The target is a transposase zinc-ribbon domain-containing protein from Bacteroidota, and the sequence used here may be just one domain of it.

Target sequence: MDEIFKIFKDIDLEAIRGMFPREEDCLKFLAQQKWKDGFVCRKCGHRNYCEGRMPSSRRCTRCKHEESAKAHTIFHHCRLPLPEAFALASVICRNPGISSYELARNLNLRQMTCWKLRKKIEECQQLLEKTEL

The binder is a helical miniprotein of 80 residues.

Starting binder: QEEMENYSKEELKKMIKALANMLFQIKIDEKGKGEKPDPKDAKNVKKNFKEAKKQAKKKGVTKEEIKEMAGSYYPFVVNQ

Structure prediction before any mutation:
Amino acid sequence: MDEIFKIFKDIDLEAIRGMFPREEDCLKFLAQQKWKDGFVCRKCGHRNYCEGRMPSSRRCTRCKHEESAKAHTIFHHCRLPLPEAFALASVICRNPGISSYELARNLNLRQMTCWKLRKKIEECQQLLEKTEL
Amino acid sequence: QEEMENYSKEELKKMIKALANMLFQIKIDEKGKGEKPDPKDAKNVKKNFKEAKKQAKKKGVTKEEIKEMAGSYYPFVVNQ
């Protein structure tokens, strides 16, 4: 999670849109970040997997539990297409204190949508900052 | 669980880091405005984390190494 925020903070919106133009690009990135230390099945703890049905999903070879790349990330249950969600996350990370109104206006999104993702990002960042010192 | 006995010291260290990250994400999801995580998933992740620590300690992984592997997530998982 903290490496995702570093990337979103350090790379401008134009670069984010170029790196993540499609849903598949976003899912591949999320899978690479979430499972960078190897796969662990949430159900049984098994380390081996095969490809799941969805792009960049993983299926435990022991208990057959399948996990999407998006699961247990800040984008879980996000209703935006992932490229738009990545753009929104980038603006939030680069502009601490930006209002949901300004986000919605700048990105042509609904204010409530911006508010939900901003709150989730802020809560995650606050918890991470408490442990770094 | 019994299969963790067969994992190497280094594999168990990686599992501890991955499971600590999972516990942190469950905590974030529980606090968020979206859909809440399945309570069974939280229970299973906690169980797997405890077992991985147990097996790692049997193979000589120190408490300090476990703290290093858990990293930023250690305060959230230290009593698991």

The starting design covers two areas of the target: loops bearing V40 and the basic R42, K43 and R47, and a helix where C124, L127 and L128 form a nonpolar patch edged by K120, E123 and T131. All structures and effects on binding come from a prediction model, and none is measured. Each step applies one or more swaps to the binder and is compared with the current lead, initially the starting design.

The modeled complex suggests that K17→R with N44→Y loosens binding. In the starting design, binder K17 forms a salt bridge with target D37, and N44, on the second helix, rests against target K43. The variant cannot be placed reliably, so neither swap can be singled out.

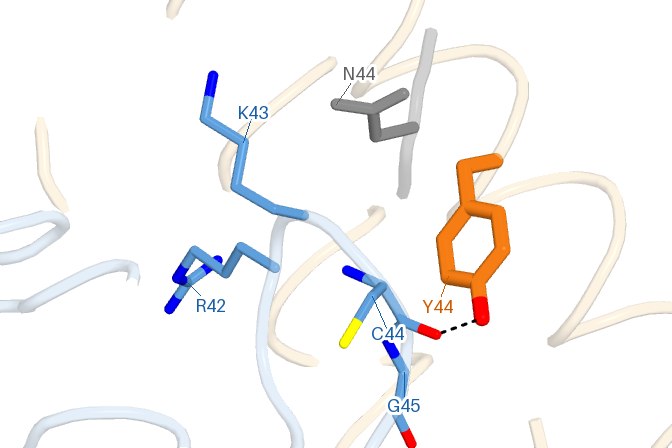
N44→Y beside target R42, K43, C44 and G45, with the old side chain gray, the new one orange and target residues blue. Only one of the repeated predictions is pictured each time, with dashes for its possible hydrogen bonds; a bond that most other predictions lack is treated as absent in the text.

The predicted effect of D41→E with S72→K is favorable for binding. The longer acid at 41 trades a salt bridge with target K43 for one with R42 and hydrogen-bonds to target H72. The loop lysine keeps serine's backbone hydrogen bond to target T131, while reaching L128 and pairing with D2. Both plausibly supply complementary charge, and the pair becomes the current lead.

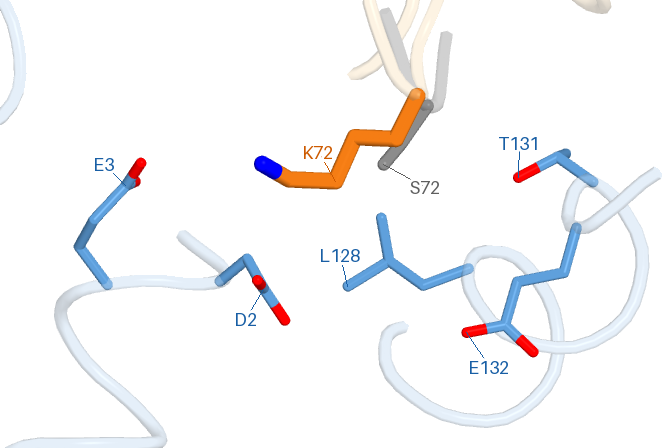
S72→K with target D2, E3, L128, T131 and E132.

Together, K14→Y, Q25→A and K27→H leave the binder's predicted potency about the same. Positions 14 and 27 remain marginal, and alanine at 25 keeps contact with target H72 but loses M1. A new salt bridge from binder K31 to target E123 may help offset such losses. The swaps are not kept.

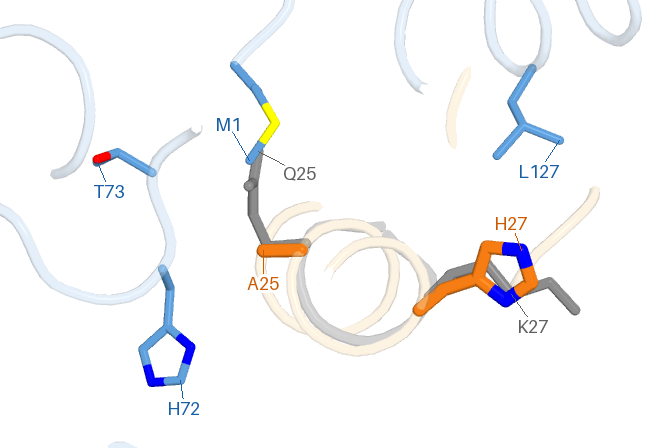
Q25→A and K27→H with target M1, H72, T73 and L127.

For the M22→Q variant, predicted affinity rises. Methionine, on the first helix, lies against target V40 and R42. Glutamine retains the R42 contact, and its amide hydrogen-bonds to the V40 backbone, which may outweigh the loss of binder D29's salt bridge with target K120. This swap is carried forward.

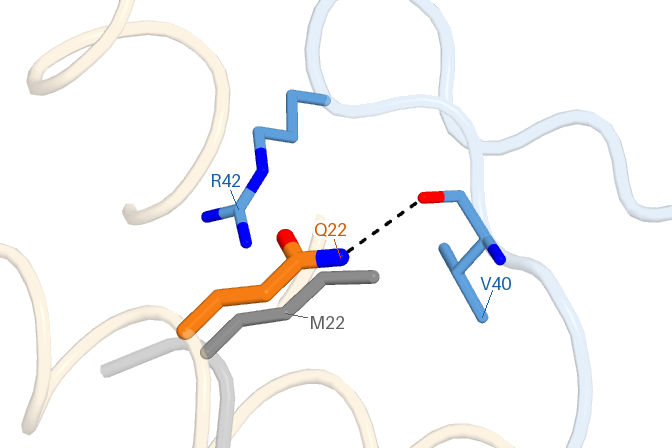
M22→Q with target V40 and R42.

Introduced into the current lead, Y73→R gives a computed affinity that is roughly conserved. Arginine sits more firmly against target L128 than the loop tyrosine does, but the binder shifts. Its Y74 gains a hydrogen bond to target D37 while its K72 loses D2, L128 and T131. The exchange appears even, and tyrosine stays.

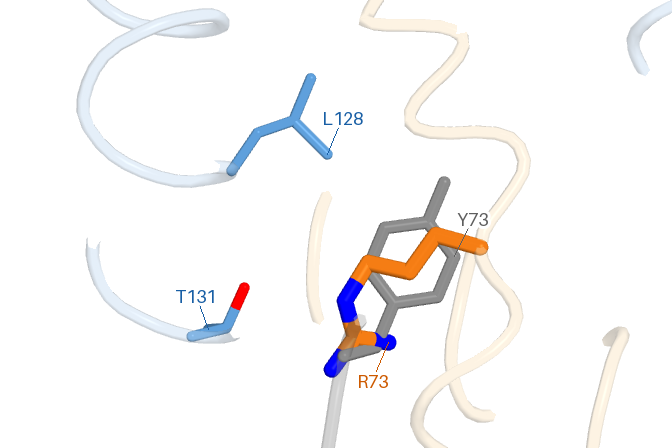
Y73→R with target L128 and T131, the old binder laid onto the new pose.

Modeling suggests that Y7→F with Q22→R greatly loosens binding. Binder Y7 normally lies against target R47, and Q22 bonds to the target's V40 backbone. Arginine would bring positive charge close to target R42, but without a dependable modeled arrangement, repulsion remains conjecture. Both swaps are dropped.

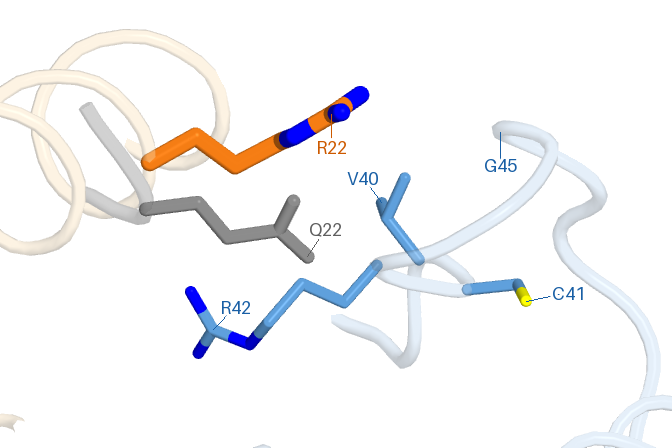
Q22→R with target V40, C41, R42 and G45.

The computed effect of G32→A with N48→D is strongly unfavorable. Binder G32 only grazes target E123, and N48 skims the target loop from C41 to G45. Such light contacts do not explain the result, and the model finds no convincing placement for the variant, which is discarded.

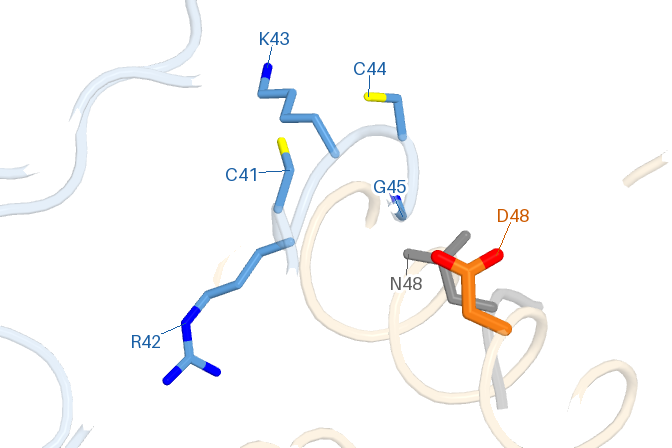
N48→D with target C41, R42, K43, C44 and G45.

L19→A renders the binder less potent in the prediction. Leucine on the first helix meets target V40, which alanine is too short to reach steadily. The binder shifts, and even its distant K72 and F76 lose contacts with the target helix. This nonpolar contact seems to help seat the whole binder, and leucine is retained.

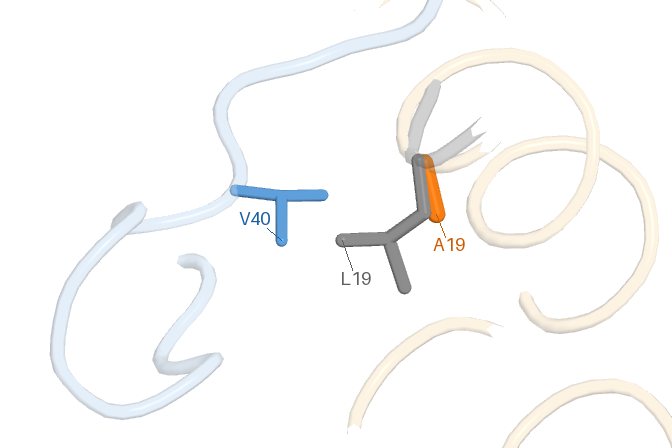
L19→A with target V40.

With E3→K and I28→V, predicted affinity falls. Binder E3 hydrogen-bonds to target H46 and pairs with R62, and lysine does neither. Valine at 28 still touches target C124 and L127, but the binder moves and its K72 loses its partners. Charge reversal is a plausible, unisolated cause, and the current lead stands.

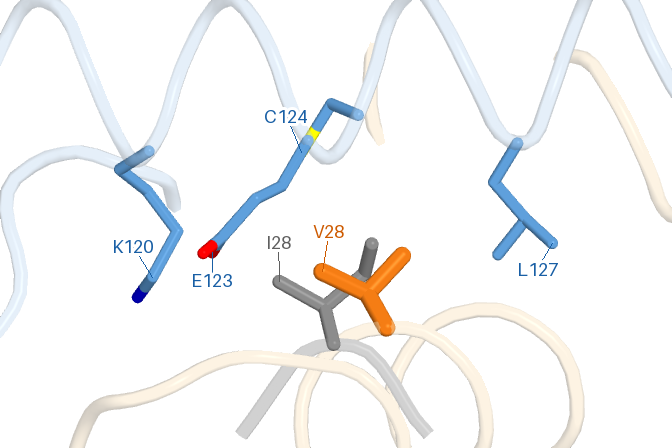
I28→V with target K120, E123, C124 and L127.

Introducing G32→V improves the computed affinity. Where glycine hardly reaches target E123, valine nestles against K120, E123 and C124, and binder K33 gains a hydrogen bond to the target's T73 backbone. The branched side chain probably fills empty space beside the target helix, and the variant becomes the current lead.

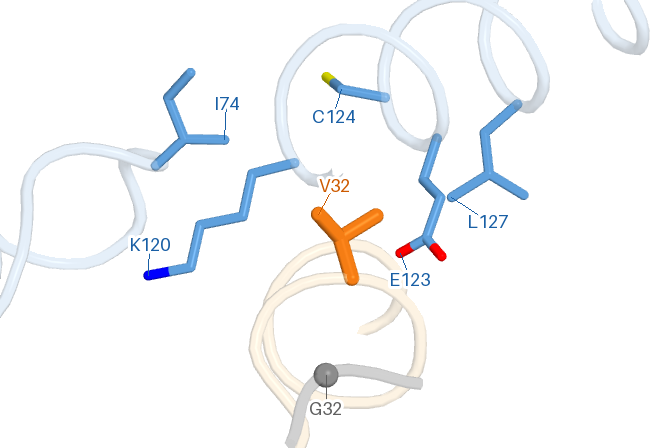
G32→V with target I74, K120, E123, C124 and L127.

The modeled complex suggests that E3→K, D29→M and V32→G together loosen binding. Lysine again forfeits the salt bridge to target R62, methionine cannot keep aspartate's hydrogen bond to target H72, and glycine empties the space by C124. The reversion agrees with the previous step, though all three may contribute. None is kept.

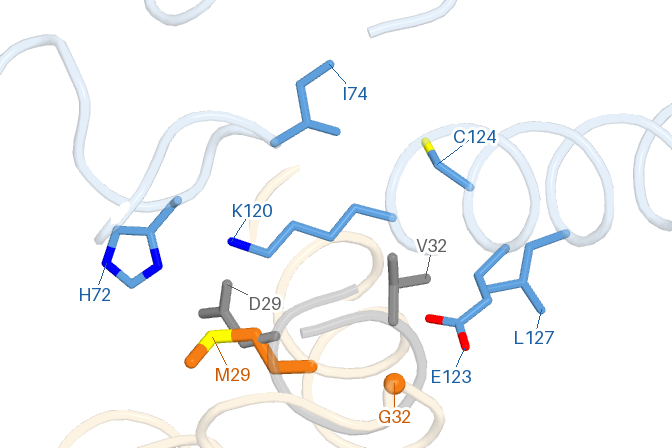
V32→G and D29→M with target H72, I74, K120, E123, C124 and L127.

The predicted effect of E35→D with E41→K is unfavorable. The shorter acid at 35 loses a faint contact with target H76 and H77. Lysine at 41 gives up the hydrogen bond to target H72 and draws away from R42, as like charges might. Both glutamates remain.

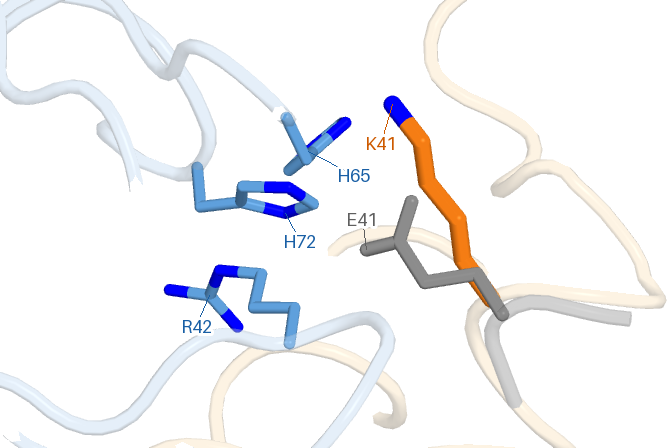
E41→K with target R42, H65 and H72.

Q22→D with P75→Q renders the binder far less potent in the model. Aspartate lacks the amide with which glutamine donates a hydrogen bond to the target's V40 backbone, and the second swap removes a proline resting on target T131. No trustworthy complex emerges to separate these possibilities, and the pair is rejected.

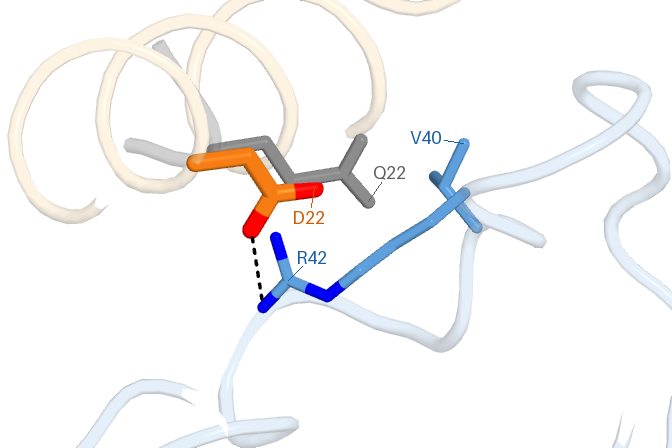
Q22→D with target V40 and R42.

For the N21→Y, I28→M variant, predicted affinity rises. Asparagine only brushes target K34, whereas tyrosine reaches the M1 backbone with a hydrogen bond. Isoleucine contacts target C124, while the longer, flexible methionine also spans M1, H72 and T73. Greater reach from the first helix may explain the gain, and both swaps are adopted.

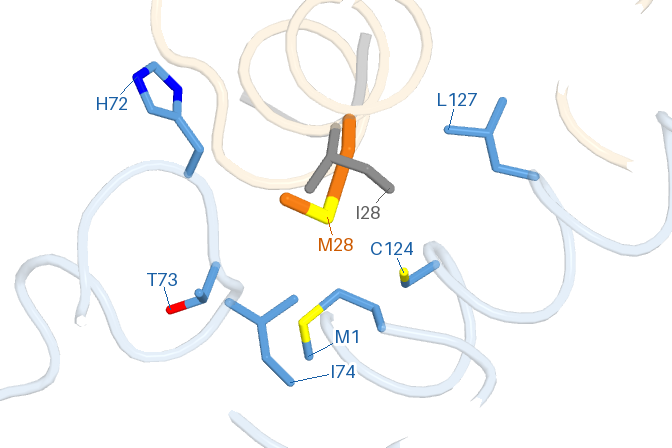
I28→M with target M1, H72, T73, I74, C124 and L127.

Introduced together, Q22→M, G34→K and K40→E improve the computed affinity. Methionine returns to target V40 and R42 without glutamine's hydrogen bond, lysine at 34 grazes target E123, and position 40 still has no stable partner. Since glutamine outperformed methionine earlier, the gain may come from overall charge placement or the changed surroundings, but the contacts do not settle it. All three enter the current lead.

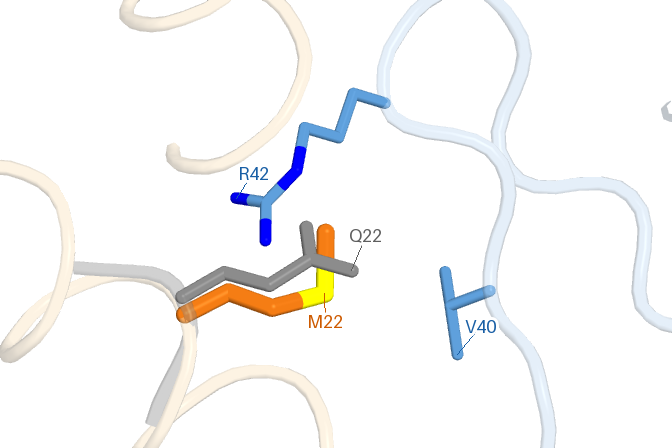
Q22→M with target V40 and R42.

Modeling suggests that E35→T loosens binding. The loop glutamate lightly touches target H76 and H77, and threonine makes no lasting contact. Binder K33 also leaves target T73, losing its hydrogen bond, so the cost may be indirect. Glutamate is kept.

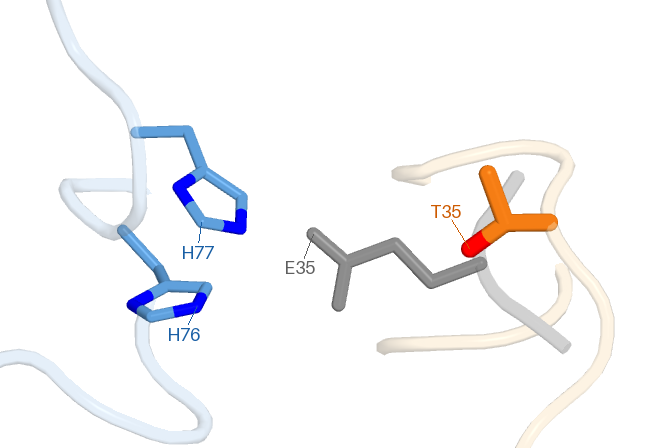
E35→T with target H76 and H77.

The predicted effect of M22→F, K31→F and F76→L is strongly unfavorable. Phenylalanine at 22 still meets target V40 and R42, the ring at 31 lies against the acidic target E123, and leucine at 76 keeps target T131 but loses L127. Poorly matched rings or reduced nonpolar cover could be responsible, and the set is discarded.

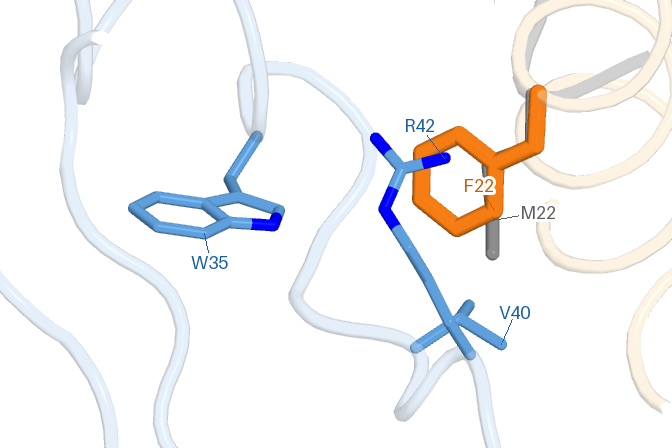
M22→F with target W35, V40 and R42.

E11→D with K27→E makes the binder neither clearly more nor less potent in the prediction. Position 11 stays at the fringe of target R47. Glutamate at 27 keeps contact with target L127 and adds a salt bridge to K130, perhaps too exposed to matter. The current lead is unchanged.

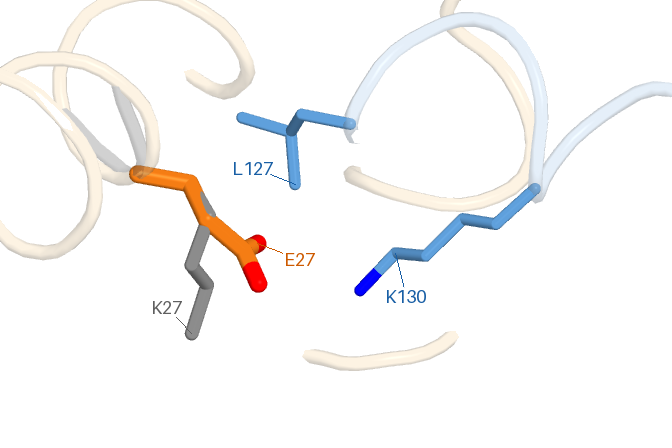
K27→E with target L127 and K130.

With K27→Q and V45→I, predicted affinity stays about level. Position 27 eases away from target L127 and position 45 from target R42, while binder E41 regains its salt bridge with R42. Both positions seem tolerant of these swaps, which are not adopted.

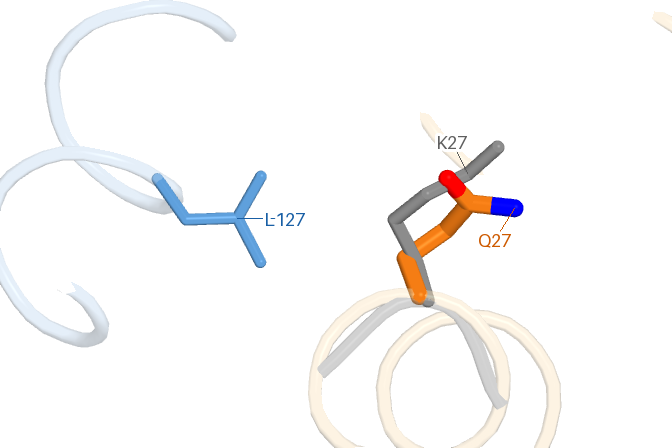
K27→Q with target L127.

The best design overall is therefore the current lead, which is predicted to bind far better than the start. It carries N21→Y, I28→M, G32→V, G34→K, K40→E, D41→E and S72→K, with methionine restored at 22.

Final binder: QEEMENYSKEELKKMIKALAYMLFQIKMDEKVKKEKPDPEEAKNVKKNFKEAKKQAKKKGVTKEEIKEMAGKYYPFVVNQ

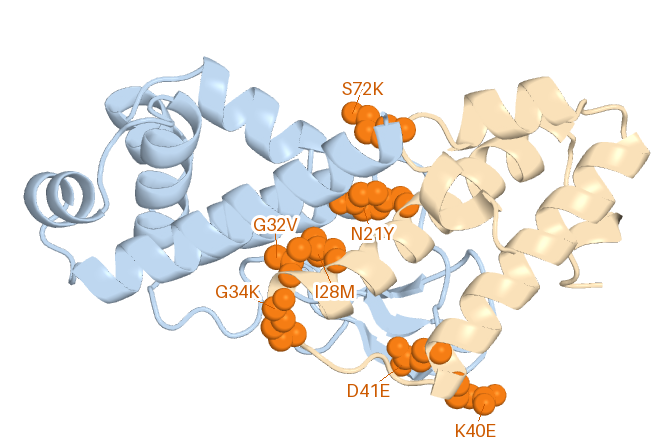
The final complex, with the target pale blue, the binder pale orange and side chains that differ from the start as orange spheres.

For this target, the predictions favor a long first helix presenting nonpolar side chains to both areas. Binder M15, L19 and M22 cover target V40, while F24, M28 and V32, helped by F76, cover the patch around target C124, L127 and L128. Single swaps most directly support leucine over alanine at 19 and valine over glycine at 32. Position 22 accepts a flexible, uncharged methionine or glutamine, whereas charged or aromatic residues there appear only in combinations that fare much worse.

Around this core, the predictions favor binder E41 facing target R42 and K43, K72 facing target D2, and Y21 reaching the target's M1 backbone, although each arrived with other swaps. Position 27 tolerates varied polar residues. The modeled outcomes argue against shortening L19, V32 or E35 and, less directly, against lysine at binder positions 3 and 41, where it faces the target's arginines.